Side-chain swaps in a nanobody against a nuclear transport factor 2 family protein

The target was a nuclear transport factor 2 family protein with this sequence: MTVVHPAQPAEARATGTESAESSESTVRRYYDLVDSGDVAGLVSLFTPDATYHRPGYRPMVGHEAMTSFYSGERVIKEGRHTLDTVVEHGARIAVHGEFNGVLRDESTVSLRFADFFQVAGDGRFSRRDTFFFAPLV

Its site combined hydrophobic side chains on strands and helices with loops rich in charged residues. The binder was a nanobody, numbered sequentially along its chain, that started as: EVQLVESGGGVVQPGGSLRLSCAASGFLSDADILSWVRQAPGKGPEWVSSILIRNGRTMYADSVKGRFTISRDNSKNTLYLQMNSLRPEDTALYYCAKDTLAGMGLDRSSQGTLVTVSS

Co-folded model of the target and the binder:
Amino acid sequence: MTVVHPAQPAEARATGTESAESSESTVRRYYDLVDSGDVAGLVSLFTPDATYHRPGYRPMVGHEAMTSFYSGERVIKEGRHTLDTVVEHGARIAVHGEFNGVLRDESTVSLRFADFFQVAGDGRFSRRDTFFFAPLV
Amino acid sequence: EVQLVESGGGVVQPGGSLRLSCAASGFLSDADILSWVRQAPGKGPEWVSSILIRNGRTMYADSVKGRFTISRDNSKNTLYLQMNSLRPEDTALYYCAKDTLAGMGLDRSSQGTLVTVSS
């Protein structure tokens, strides 16, 4: 809440520089939060009315829907996103990478993915679209 | 929205068999995993078995290996659980669920089907 006014230098709100996280950095932090299972953290990176679109699901709208989606019981023991390319153009960020998962029988799987994020004026995501690399034929 | 509808539950004697079905509507991607989960009265959820859409690989909890078989009919988008040699401790509400690679989500909109194993 603290707005810069001619007041406090020490604490003052050099905040602008301290809180000036790039959109790319925010996207990288998002995947770290997903991989660590920090549901409240990852949801907080989205605007209250944000939408998440992925294959096999209706669009998830808002923090409640996203929290519910991420809070279910998991059958995958653990997973890790490795980002290969992050491209920022205006308020859009495109991501290409690989997900590596460990299944309950200790075997591993990998899946290439792409995400497109829309960034709102306050730096939070207003939309995420997920695509998977998979053959059609 | 993926809708999951289970059927096939009932009352059976120890040593008996049941086959559960789960009809899935909607699109399943190569990133998806279909699972059977059960919840006994007063206990938390227990994973039973999974099948990967991508390659059909199956996985089982140790408590059911050799007795239960998960399978799927790709043409009807239907998941099955064949349960043999049933024991009283298999009594539970069984439901199917969808999870996904490359994410954390588990779609659990099903109501489940009750299996009771008793004399």

All interfaces were predicted, and every change in binding was estimated from them by computation rather than measured. Each round altered the parent, meaning the best design up to that point.

In round 1, A102Y decreased predicted affinity. The binder's alanine had rested against target F99 and F132, and with tyrosine the complex could not be modelled reliably. The ring may have been too large for the space beside these aromatic residues.

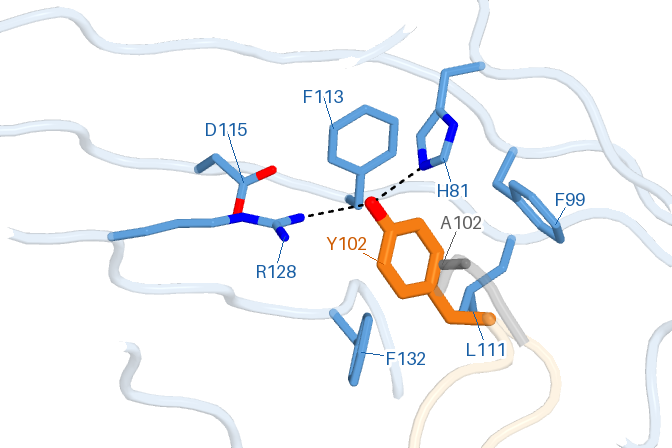
Binder swap A102Y, with the old side chain in gray, the new one in orange and target residues, including F99 and F132, in blue. Each close-up shows one of several predicted models, with close polar atoms joined by dashes; only those that persist from model to model count as bonds in the text.

Round 2 tested L106T, and the predicted effect was positive. Threonine kept the main-chain hydrogen bond to target F69 and lay against target G72, whereas leucine had touched E73. Nearby, binder M104 left target Y70 for G79 and F99. A smaller, more polar residue may have suited this loop, although the methionine's new contacts could also have contributed. This variant became the parent.

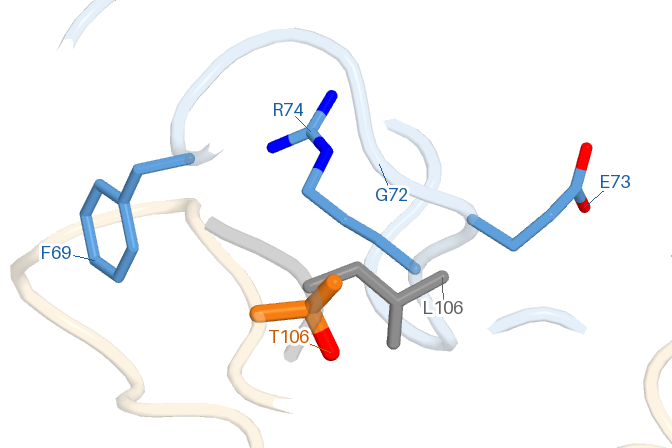
Binder swap L106T beside target F69, G72, E73 and R74.

T100I, in round 3, lowered predicted affinity. Threonine had contacted target F132, and isoleucine also reached target R54, Y57 and F69. The wider contact brought no benefit, possibly because it put a purely nonpolar group beside a charged arginine.

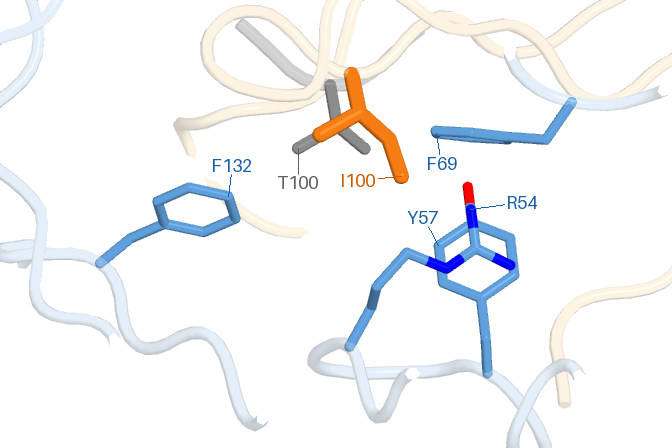
Binder swap T100I among target R54, Y57, F69 and F132.

In round 4, D99L had a negative predicted effect. Aspartate had touched target R74 and V75 and formed a hydrogen bond to the V75 backbone. Leucine retained only the packing against V75, and binder L101 lost target L111. Removing a polar partner for this loop probably outweighed the new contacts made by binder F27 and V37.

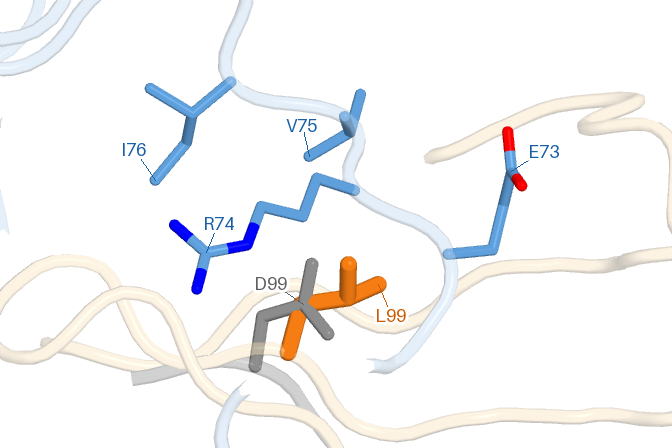
Binder swap D99L beside target E73, R74, V75 and I76.

Round 5 combined D30N and S50R, and predicted affinity decreased sharply. In the parent, binder D30 lay against target A134 and P135, while binder S50 only grazed target V75. The variant gave no dependable model of the complex. A long, charged arginine might have fitted poorly near V75, but the effects of the two swaps could not be separated.

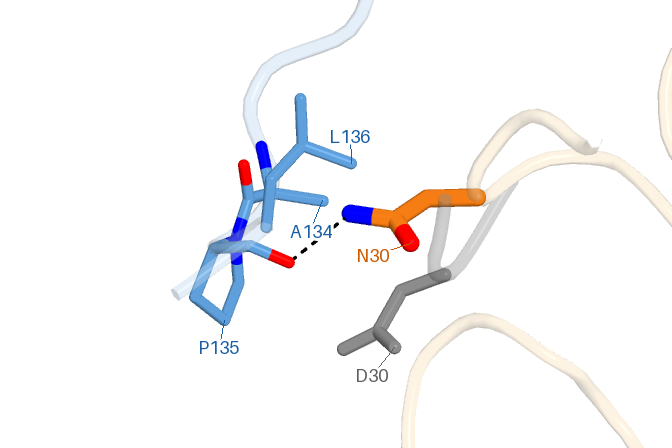
Binder swap D30N near target A134, P135 and L136.

With A31W in round 6, the predicted effect was negative. Tryptophan kept alanine's contacts with target L111 and F132 and added A134. However, binder D30 lost its own contact with A134, and binder R54 lost its hydrogen bond to the backbone of target S110, suggesting that the large ring displaced its neighbors.

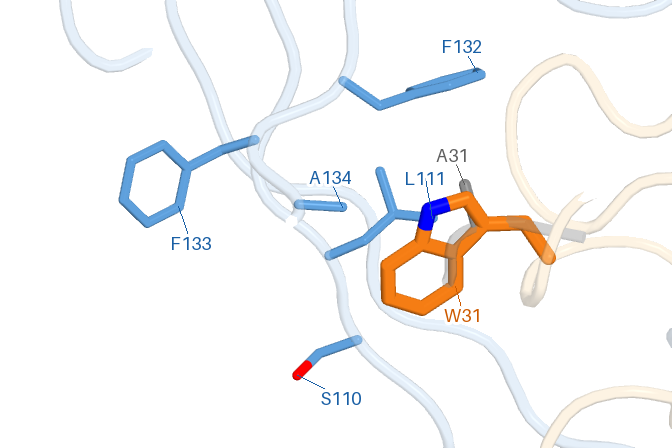
Binder swap A31W with target S110, L111, F132 and A134.

Round 7 paired I33V with M104R, and predicted affinity decreased. Valine preserved the contact with target V75. The new arginine reached target G37 and Y70 but gave up methionine's contacts with G79, H81 and F99, and it brought a positive charge close to target R74. Binder W47 and L101 also lost hydrophobic contacts. Charge repulsion was a plausible cause, though neither swap was tested alone.

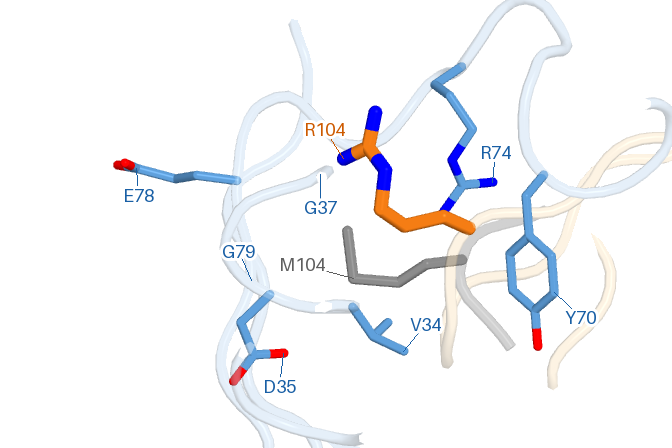
Binder swap M104R near target V34, G37, Y70 and R74.

S50G, in round 8, left predicted affinity essentially unchanged, and the parent was retained. Serine's marginal contact with target V75 disappeared, while binder F27 and T100 gained contacts with target G56 and Y57, respectively. The serine side chain appeared to contribute little.

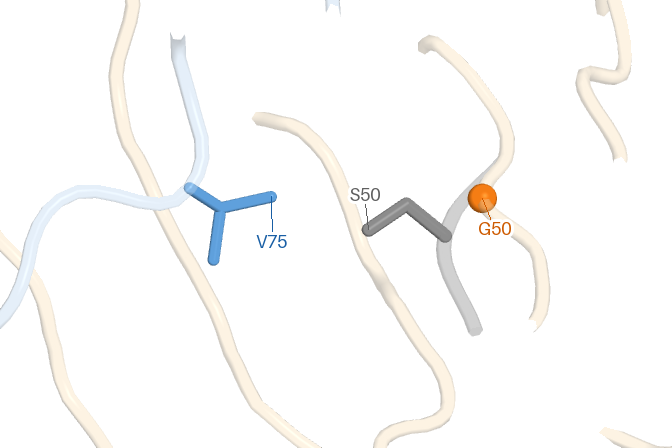
Binder swap S50G beside target V75.

In round 9, the predicted effect of L101I was neutral, and the swap was not kept. Isoleucine still met target F99, V109 and L111, although it no longer reached I76. This hydrophobic patch seemed to accept either isomer.

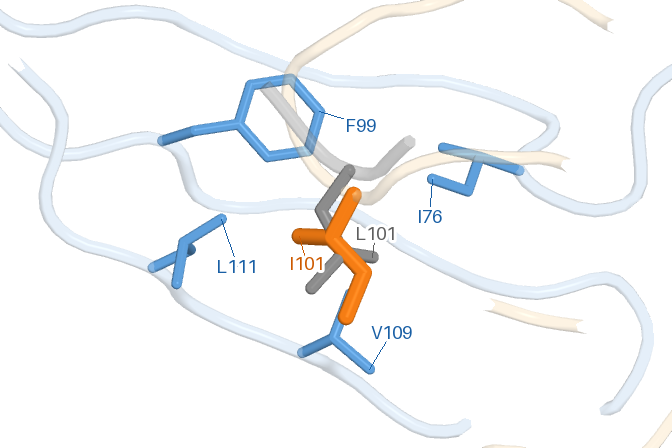
Binder swap L101I among target I76, F99, V109 and L111.

Round 10 made L101I together with M104N, which decreased predicted affinity. Isoleucine stayed on the hydrophobic patch but missed target L111. Asparagine formed hydrogen bonds with target R74 and the V34 backbone, while losing methionine's contacts with G79, H81 and F99. Because L101I alone had been neutral, asparagine was the likelier cause, perhaps because its new bonds did not repay the cost of removing an amide from water.

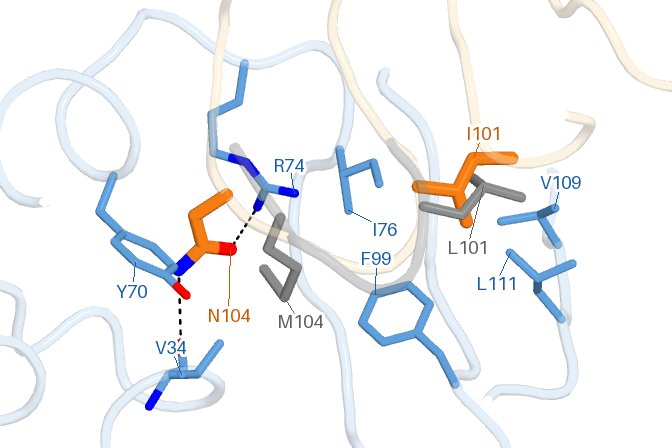
Binder swaps M104N and L101I with target V34, R74, I76, F99 and L111.

M104P produced no appreciable change in predicted affinity in round 11's position-102 neighborhood only when tried later; round 11 itself tested A102L, and its predicted effect was strongly negative. Alanine had sat against target F113 and F132 in this parent, and the leucine variant could not be placed on the target with confidence. Together with the tyrosine result, this suggested a tight space in which size mattered more than added hydrophobicity.

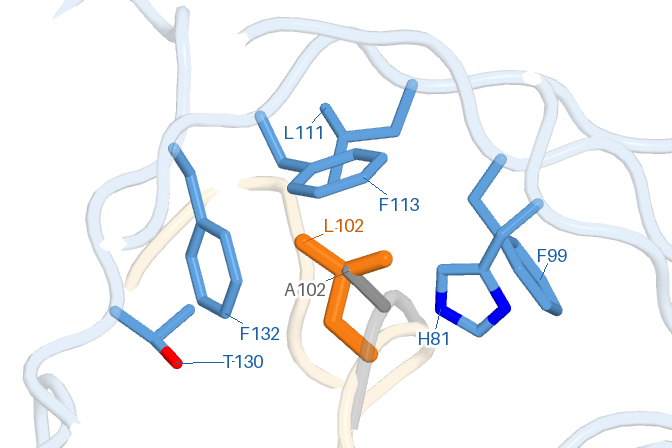
Binder swap A102L near target H81, F99, F113 and F132.

In round 12, M104P had a neutral predicted effect and was not carried forward. Proline touched only target R74, giving up V34, G79, H81 and F99, while binder T100 gained target Y57. The contacts did not explain this tolerance. It implied that the arginine and asparagine variants had suffered from something other than lost methionine packing, possibly their charge or polarity.

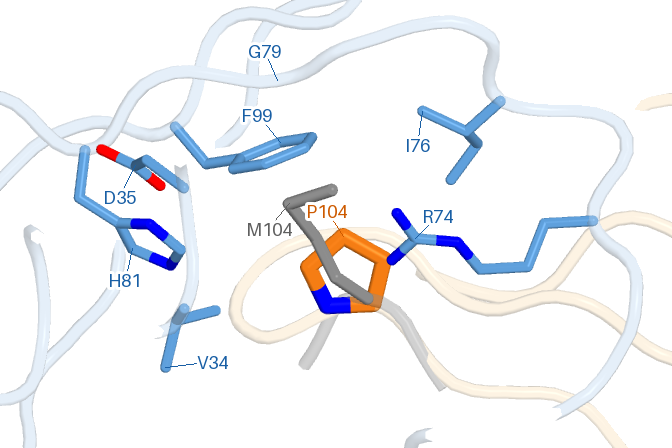
Binder swap M104P with target V34, R74, G79, H81 and F99.

D99Y, in round 13, increased predicted affinity. Tyrosine lay along target R74 and V75 and extended to I76. Aspartate's hydrogen bond to the V75 backbone was absent in this model, and binder W47, L101 and M104 also gave up interactions. A broad ring with a polar tip may have covered this partly charged, partly hydrophobic loop in a way that leucine could not. The swap joined L106T in the parent.

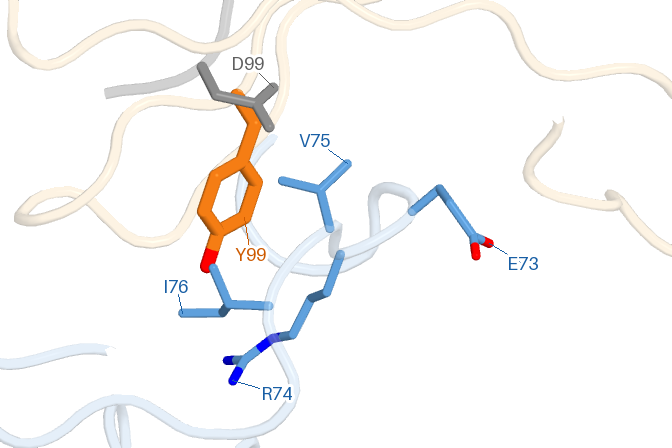
Binder swap D99Y beside target E73, R74, V75 and I76.

Round 14 combined I33A and T100D, and the predicted effect was strongly positive. Alanine withdrew from target V75, which binder S50 now contacted. Aspartate left target F132 for R54, Y57 and F69 and formed a salt bridge with that arginine. Isoleucine had reached the same residues without benefit, so charge pairing was an attractive explanation, although the share due to I33A remained unknown. Both swaps entered the parent.

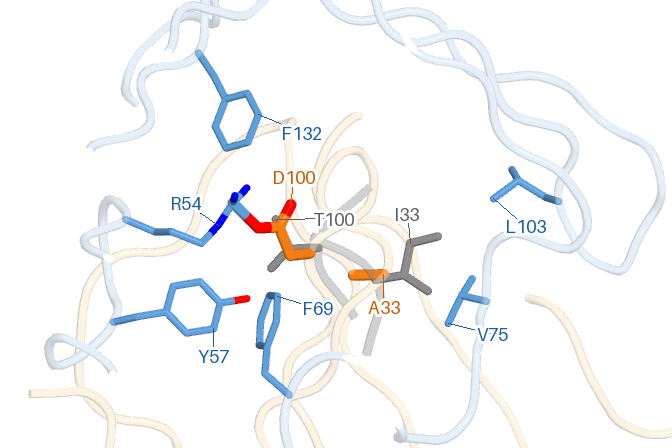
Binder swaps T100D and I33A with target R54, Y57, F69 and V75.

In round 15, D30W with S50I lowered predicted affinity. Tryptophan settled against target L111, A134 and P135, where aspartate had made only glancing contact, and isoleucine reached target R104 as well as V75. Meanwhile, binder Y99 lost a hydrogen bond that it made to the target V75 backbone in this parent, and binder P45 and R57 lost packing. Extra bulk at either position may have disturbed the surrounding fit.

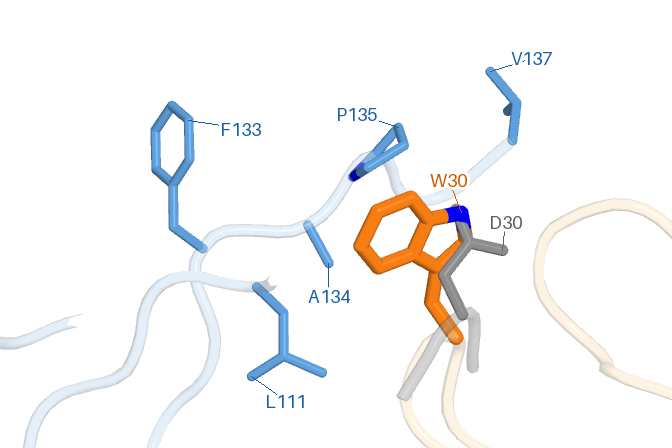
Binder swap D30W near target L111, A134 and P135.

Round 16 tested T58H, which left predicted affinity about level and was not adopted. Both side chains only brushed target D105, consistent with a position at the edge of the interface.

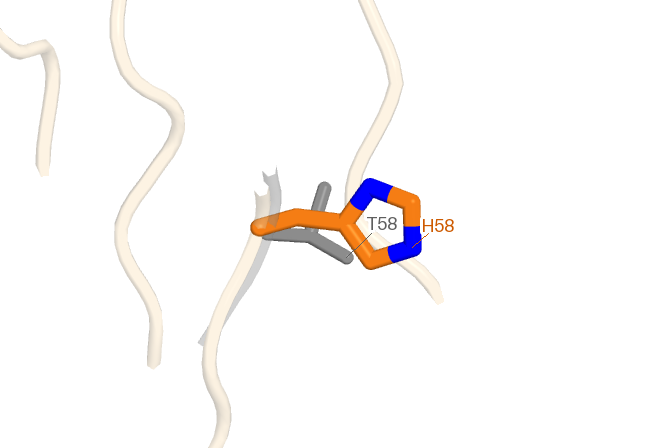
Binder swap T58H, with no target residue near enough to be drawn.

M59L and Y99L, in round 17, caused a large decrease in predicted affinity. Binder L59 kept target D105 and added V75 and L103. Binder L99 still touched target R74 and V75, but it lacked tyrosine's contact with I76 and its hydrogen bonds to the V75 and I76 backbone. These losses and the earlier D99L result pointed toward position 99, although an effect of M59L could not be excluded.

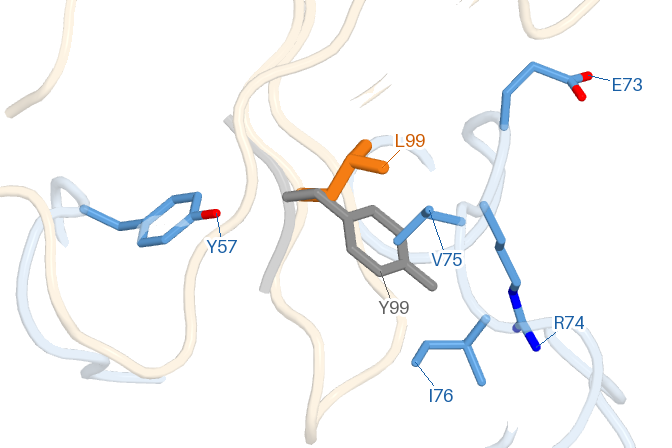
Binder swap Y99L beside target R74, V75 and I76.

The best design overall came from round 14 and carried I33A, D99Y, T100D and L106T. Its interface was modelled with confidence, and its predicted affinity was far above that of the starting design. Its sequence was: EVQLVESGGGVVQPGGSLRLSCAASGFLSDADALSWVRQAPGKGPEWVSSILIRNGRTMYADSVKGRFTISRDNSKNTLYLQMNSLRPEDTALYYCAKYDLAGMGTDRSSQGTLVTVSS

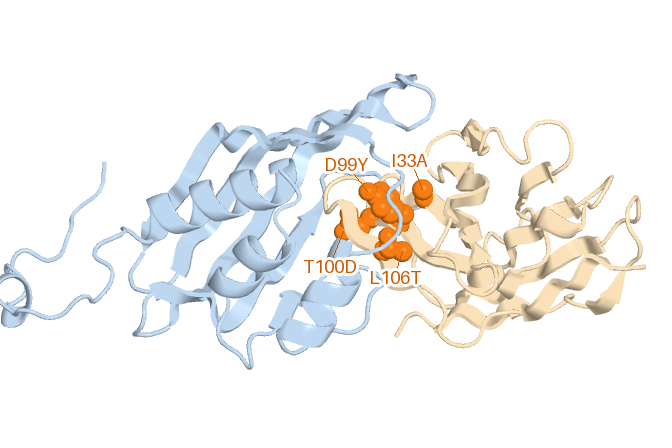
The whole final complex, with the target in pale blue, the binder in pale orange and the side chains that differ from the start as orange spheres.

The predictions favored an interface centered on the binder loop from position 99 to 106. They preferred tyrosine at 99 along target R74 to I76, leucine or isoleucine at 101 on the hydrophobic patch, a small alanine at 102 against target F132, and threonine at 106 beside target F69 and G72. Aspartate at 100, facing target R54, was favored in combination with alanine at 33, while position 104 accepted methionine or proline. Around this loop, salt bridges from binder E1 to target R58 and from binder R57 to target D105 appeared in both the starting and final models, though neither binder residue was varied.

The predictions disfavored larger side chains at binder position 102, tryptophan at 31, leucine at 99 and isoleucine at 100. On the weaker evidence of paired swaps, they also argued against arginine or asparagine at 104, and against bulk at 50 combined with a change at 30. Matching the size and charge of the local target surface was a better guide to predicted affinity than adding contacts.